# Mutating a minibinder against bacterial ribosomal protein uL22

Target, large ribosomal subunit protein uL22: MEKAKVYAKLKYVHISAKKVKLSLDIVRGKKVLEAQRVLQFNDTKASEIVLKVLKSAIANAKNNMNLKEESLYIHETYVGQGPVRKTGRFAGRGRISPILKRSSHIVVGLSERENGTKS

Starting 93-residue minibinder: DPGRRVFRIRLPYGLDVEVIVDDDRVRIIIYLNGRIVVNLPFPNPLYPDQDANFEMRLFIRPGRDYDYIITVTIRRRDGRVSVDARIERFRRQ

Here is the predicted structure of the unmutated complex.
């Protein structure tokens, strides 16, 4: 089921899953120190959100499990589509158009150096 | 909102969870029989202007016989923050 040592999840966040997937794909498998730099440089809302989720997982690993940050890597990433909400508003130009509010579920899982299939 | 909020939740097995939330930071503190066993600060992933749920599973091994998973959920809804916590205990293998 869960493969990584620590996880953090942010659910129902108001951002499209497509945008989040781009940010997660960039950092999947990277050491967390490098991933933080990449996400910070990649100045998008999705990267900012993923960075905060990543930092919470790093904190969990460091403070709770006494793991060294330099030995952590992003083992698992997941984004799922959350509920879509419809809001209808007058656009002020004689239009009525539905506004779709997309949401996402974001999961980041960290592991200490992967050693293959050892158990 | 710059307001700091503190939540305290009693759990079974002598565990208590304290969550301290402001706009910028979250701190999760877990006590076992009054002793701090987790002290976990991180940037607040919840934006003040939108709803979201943050969830963290804390794997805790405070002794030799049992492992615990404490799931802390921090919710922002309509500008309000709430916190829930639940626990599962497992015999260590």
């Amino acid at each position: 089921m869960e493969k990584a040592k620590v996880y953090a999840k942010l659910k129902y966040v108001h951002i499209s899953a497509k945008k989040v997937k781009l940010s997660l794909d960039i950092v999947r498998g990277k050491k967390v120190l490098e991933a933080q730099r990449v996400l910070q440089f990649n100045d998008t809302k999705a990267s900012e959100i993923v960075l905060k989720v990543l930092k919470s997982a790093i904190a969990n690993a460091k403070n709770n499990m006494n793991l060294k940050e330099e030995s952590l890597y992003i083992h698992e990433t997941y984004v799922g589509q959350g509920p879509v909400r419809k809001t209808g508003r007058f656009a002020g130009r004689g239009r009525i158009s539905p506004i779709l509010k997309r949401s996402s579920h974001i999961v980041v899982g960290l592991s200490e150096r992967e050693n293959g299939t050892k158990s | 909102d710059p307001g700091r909020r503190v939540f305290r939740i009693r759990l079974p097995y002598g565990l208590d969870v304290e969550v301290i939330v402001d706009d910028d930071r979250v701190r999760i503190i877990i006590y076992l029989n009054g002793r701090i066993v987790v002290n976990l600060p991180f940037p607040n992933p919840l934006y003040p202007d939108q709803d979201a749920n943050f969830e963290m599973r804390l794997f805790i091994r405070p002794g030799r016989d049992y492992d615990y998973i404490i799931t802390v959920t921090i919710r922002r809804r309509d500008g309000r923050v709430s916190v829930d916590a639940r626990i599962e205990r497992f015999r260590r293998q």

The site combined a target strand, around A8 to V13, with a helical face running from K52 to N64. Binder strand 5 paired with the target strand through the backbones of N53 and E55, while binder L40, F42, F54 and M56 lay against the helix.

All structures and binding effects here are model predictions, not experimental findings. Each variant was built from and compared with the template, meaning the best design up to that point.

## F42->Y/E55->V

With F42->Y/E55->V, the modelled complex seemed far more loosely bound. F42 had rested against target S56, and E55 had formed a salt bridge with target K9. The variant could not be placed reliably, so the added hydroxyl and the lost charge both remained suspects.

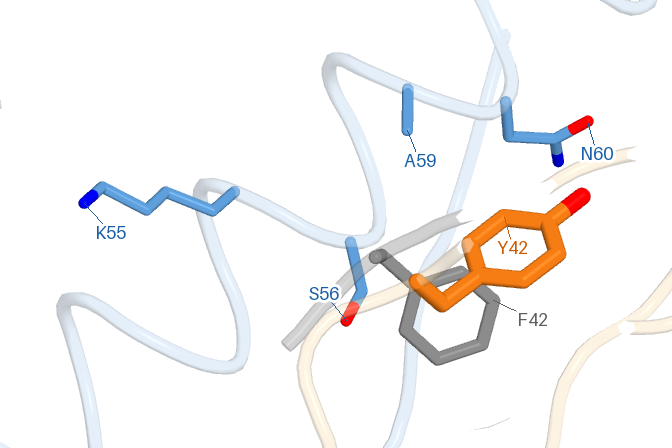
F42->Y near target S56, A59 and N60, with the old side chain gray, the new one orange and target residues blue. Dashes in these pictures mark polar contacts in a single prediction; the description keeps to bonds found in a majority of the models.

## N44->Y/Y47->P/F54->Y

The N44->Y/Y47->P/F54->Y variant was predicted to be a much weaker binder, with no dependable binding geometry. N44 had grazed target K52, Y47 had hydrogen-bonded to target E48, and F54 had sat among target A8, L10 and S56. That largely nonpolar spot may not suit a hydroxyl, though the loop mutations could also have mattered.

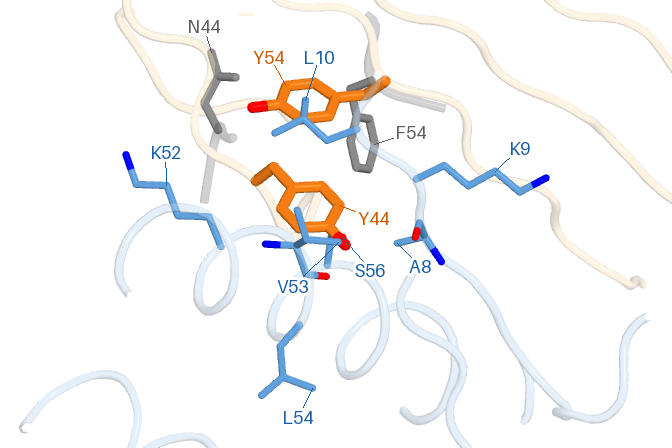
F54->Y and N44->Y overlaid on the template's pose, near target A8, L10, K52 and S56.

## L40->S/N53->D

The sequence containing L40->S/N53->D was computed to bind more loosely. L40 had covered target A59, N60 and N63, whereas serine only brushed N63. D53 kept the backbone hydrogen bond to target K11, making lost hydrophobic coverage the likelier cause, although neighbouring contacts shifted too.

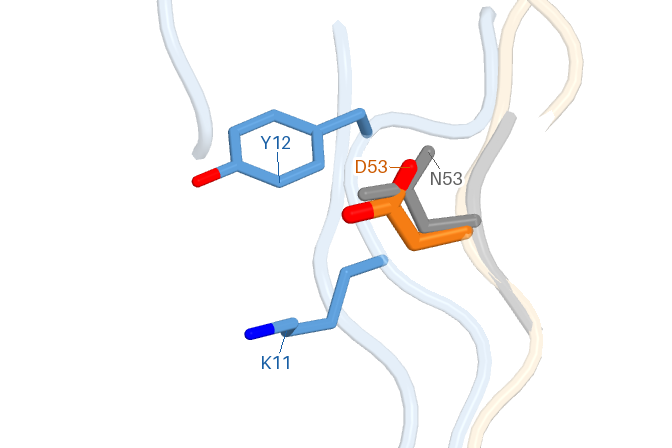
N53->D beside target K11 and Y12.

## F54->I/E55->K/L58->Y

With F54->I/E55->K/L58->Y, predicted binding was far looser, and the binder's placement was uncertain. Lysine put a positive charge where E55 had paired with target K9, which suggests repulsion. The variant also lost the F54 ring and enlarged L58, which had only skimmed target N60 and N64.

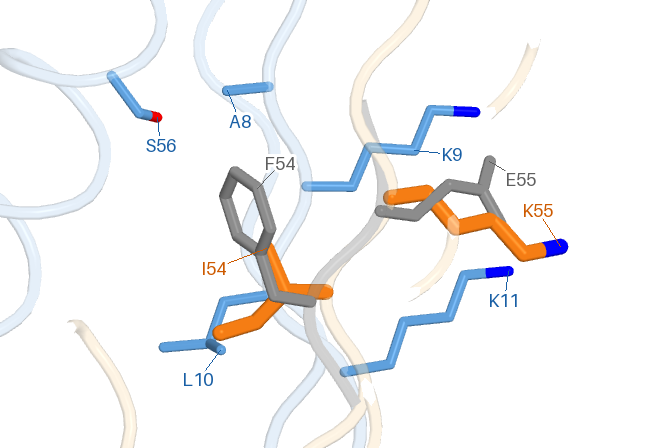
E55->K and F54->I overlaid on the template's pose, near target A8, K9, L10 and K11.

## F42->R/Q50->V/M56->H

The F42->R/Q50->V/M56->H variant was modelled as a much weaker binder and gave no trustworthy complex. F42 and M56 had both leaned on target S56, and charged or polar replacements may have been costly to bury there. Valine also lacked the polar side chain of Q50, which had hydrogen-bonded to the target H14 backbone.

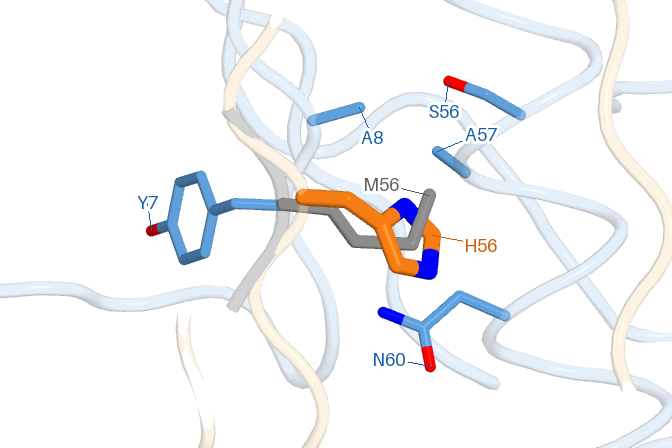
M56->H overlaid on the template's pose, near target S56, A57 and N60.

## L40->A/P41->E/Q50->D

The sequence containing L40->A/P41->E/Q50->D was predicted to bind far more loosely. Alanine still reached target A59 and N63 but lost N60, and E41 stayed peripheral. D50 bonded to target H14 through its own backbone, while binder Y47 let go of target E48 and I49. Thinner helix coverage and rearranged loop contacts may both have contributed.

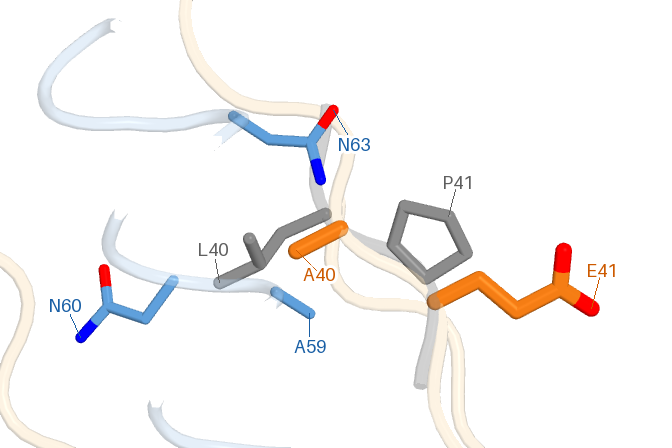
L40->A and P41->E beside target A59, N60 and N63.

## N39->Y/P43->I/F54->A

With N39->Y/P43->I/F54->A, the computed complex seemed much less tightly bound, and its geometry was unreliable. N39 had hardly met target N63, while P43 had lain against target K55. Removing the F54 ring plausibly left a gap over target A8 and L10, but that mutation was not tested alone.

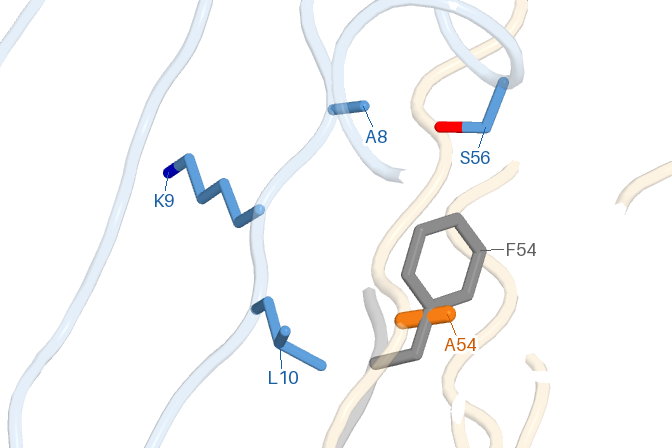
F54->A overlaid on the template's pose, near target A8, L10 and S56.

## E55->D/L58->K

The E55->D/L58->K variant was expected to be a far weaker binder, and no clear placement emerged. Aspartate kept the charge of E55 but may have been too short to pair well with target K9. Lysine also introduced a charge at position 58, previously in light contact with target N60 and N64.

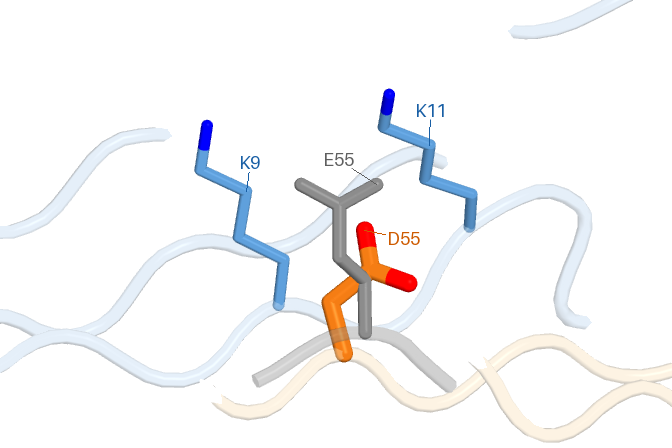
E55->D overlaid on the template's pose, near target K9 and K11.

## P41->R/Q50->D/I74->V

The sequence containing P41->R/Q50->D/I74->V was predicted to bind more tightly and became the template. The contacts did not explain why. R41 only grazed target A59, as proline had, and position 74 stayed off the interface. D50 traded a hydrogen bond to the target H14 backbone for glancing contacts with target V13, H14, K45 and I49. Binder L40 and F54 also lost their packing against target A59 and L10, respectively.

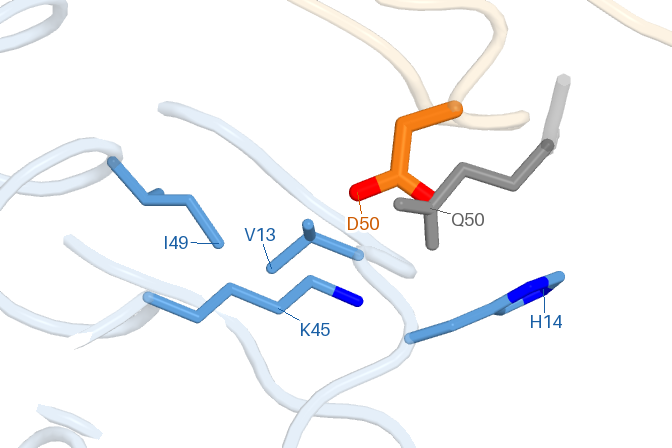
Q50->D among target V13, H14, K45 and I49.

## P43->W/E55->Q/M56->Y

With P43->W/E55->Q/M56->Y, modelled binding was much looser, without a credible bound arrangement. Bulky aromatics may have crowded the target helix, where P43 had met target K55 and M56 had met target S56 and N60. Glutamine also removed the charge facing target K9.

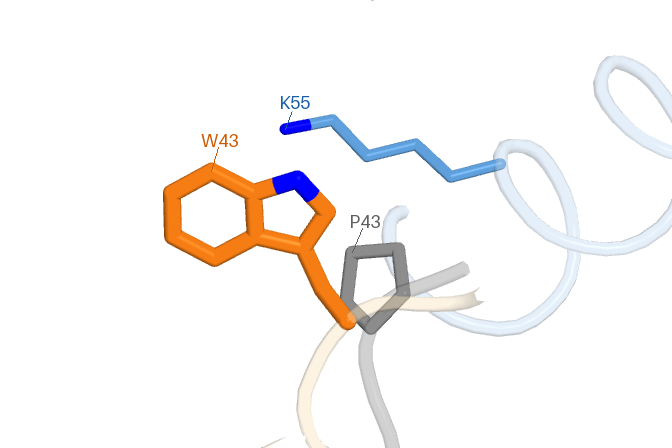
P43->W overlaid on the template's pose, near target K55.

## Y47->P/R57->P

The Y47->P/R57->P variant was the stronger binder in the prediction and was carried forward as the template. Position 47 exchanged a backbone hydrogen bond to target K52 for packing against target V13. P57 kept the backbone bond to target N60 and added contact with target Y7, while the E55 salt bridge moved from target K9 to K11.

The prolines may have supplied compact nonpolar surfaces and stiffened the backbone. Y47->P had fared badly alongside N44->Y/F54->Y, so either those partners did the damage or its value depended on context.

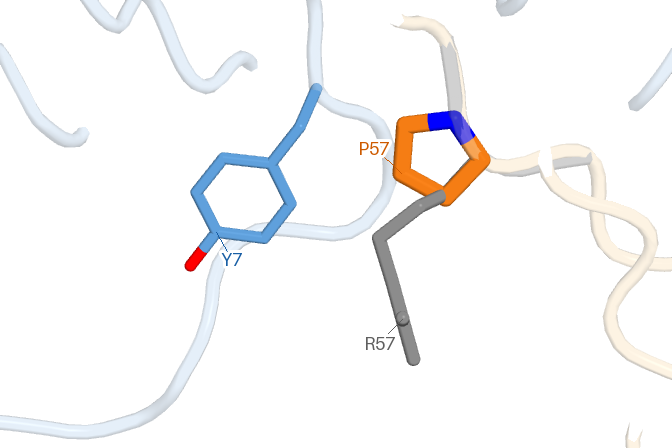
R57->P beside target Y7.

## V38->S/N53->F/P57->L

The sequence containing V38->S/N53->F/P57->L was computed to bind far more loosely. S38 gained a hydrogen bond to target N64, but binder L40 and F59 lost their hold on that residue. L57 gave up target Y7, while F53 preserved the strand pairing. The losses around target N64 and Y7 seemed the likeliest explanation.

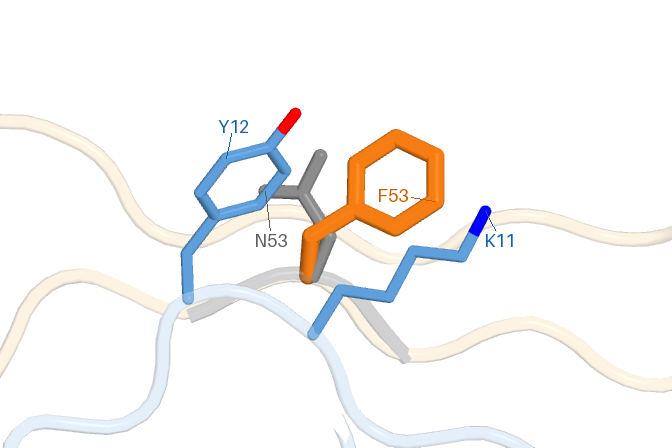
N53->F beside target K11 and Y12.

## F42->N/N53->D

With F42->N/N53->D, the predicted complex seemed much more loosely bound. N42 hydrogen-bonded to target S56 but lost the ring's contact with target A59, and binder L40, P43 and P47 also shed contacts. D53 stayed paired with target K11. A small polar group was probably a poor substitute for the ring, though a cost from D53 could not be excluded.

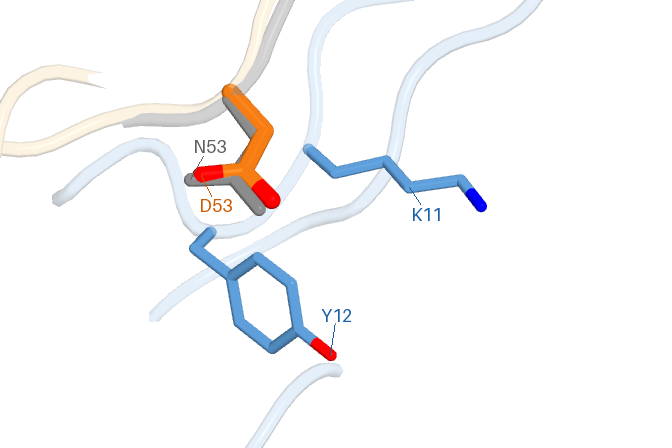
N53->D next to target K11 and Y12.

## N53->E/F54->L/F59->Y

The N53->E/F54->L/F59->Y variant was modelled as the weaker binder. E53 retained the contacts of N53. Leucine only skimmed the surface where F54 had pressed against target A8 and S56, and Y59 lost both the backbone bond to target N64 and packing against target M65. Either mutation could account for the decline.

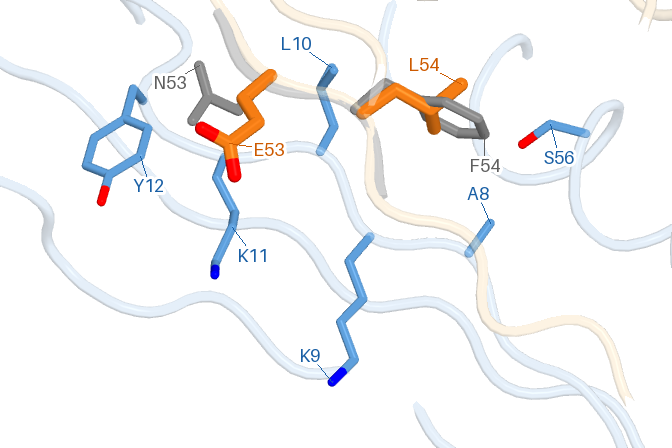
N53->E and F54->L near target A8, K11, Y12 and S56.

## N39->D/F59->I

The sequence containing N39->D/F59->I was predicted to bind about as tightly, so the template stayed. Position 39 remained marginal beside target N63. I59 lost target M65 but kept the backbone bond to target N64, against which binder V38 now also rested. That bond may matter more than the aromatic ring.

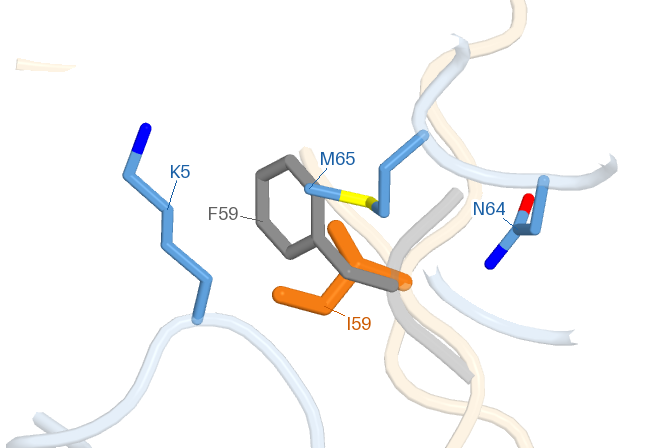
F59->I near target K5, N64 and M65.

## L40->Y/F42->Y/P57->R

With L40->Y/F42->Y/P57->R, computed binding was far looser. Y40 hydrogen-bonded to the target N63 backbone and Y42 to target N60, but they stopped packing against target N60 and S56, respectively. R57 lost target Y7. The new polar bonds may not have repaid the cost of stripping water from the hydroxyls and disturbing the fit.

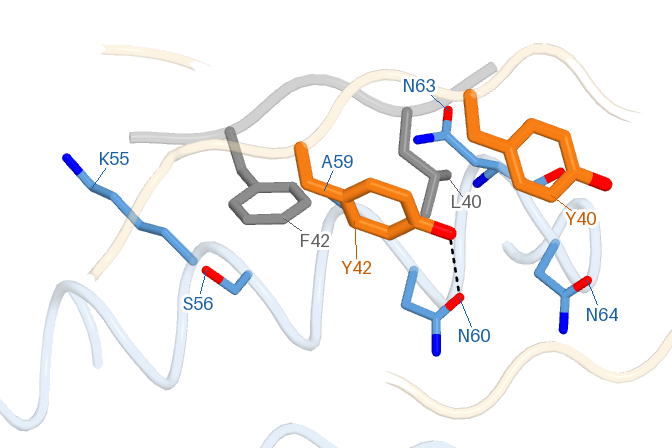
L40->Y and F42->Y along target S56, A59, N60, N63 and N64.

## D51->L/M56->E

The D51->L/M56->E variant was predicted to be a much weaker binder and could not be positioned with confidence. D51 had only brushed target Y12, V13 and H14, whereas M56 had nestled against target S56 and N60. Burying a carboxylate in place of methionine was the more plausible problem.

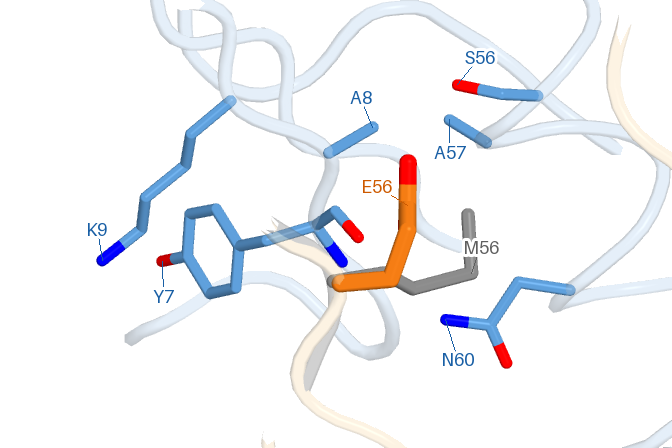
M56->E overlaid on the template's pose, near target A8, S56 and N60.

## The resulting design and what the target wants

The best design carried P41->R/Y47->P/Q50->D/R57->P/I74->V. It was predicted to bind far better than the start, with a confidently modelled interface.

Final sequence: DPGRRVFRIRLPYGLDVEVIVDDDRVRIIIYLNGRIVVNLRFPNPLPPDDDANFEMPLFIRPGRDYDYIITVTVRRRDGRVSVDARIERFRRQ

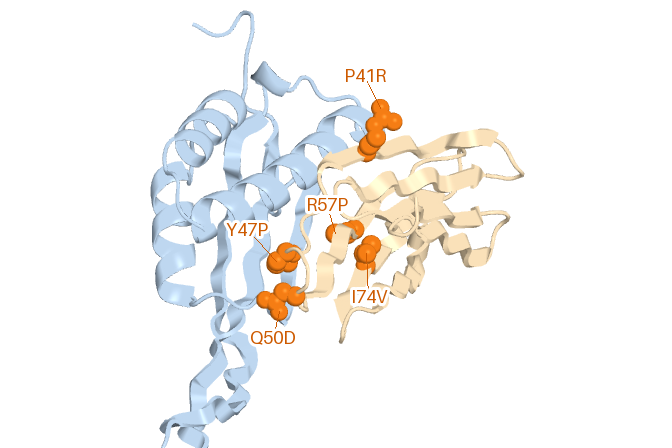
The final complex, with the target pale blue, the binder pale orange and side chains that differ from the start as orange spheres.

Because mutations always came in groups, preferences at single positions are inferences. The predictions favored a binder strand paired with target K11 and K9 through the backbones of positions 53 and 55, with glutamate at 55 to reach either lysine. Beside it, they favored hydrophobic L40, F42 and M56 over the target helix, and F54 spanning helix and strand.

At the edges, they favored binder prolines at 43, 47 and 57, against target K55, V13 and Y7, along with backbone hydrogen bonds from binder 57 and 59 to target N60 and N64. Position 59 accepted phenylalanine or isoleucine. The predictions argued against shrinking the central hydrophobic residues, giving them hydroxyls or charges, or replacing E55. New hydrogen bonds that came at the expense of nonpolar packing were not favored either.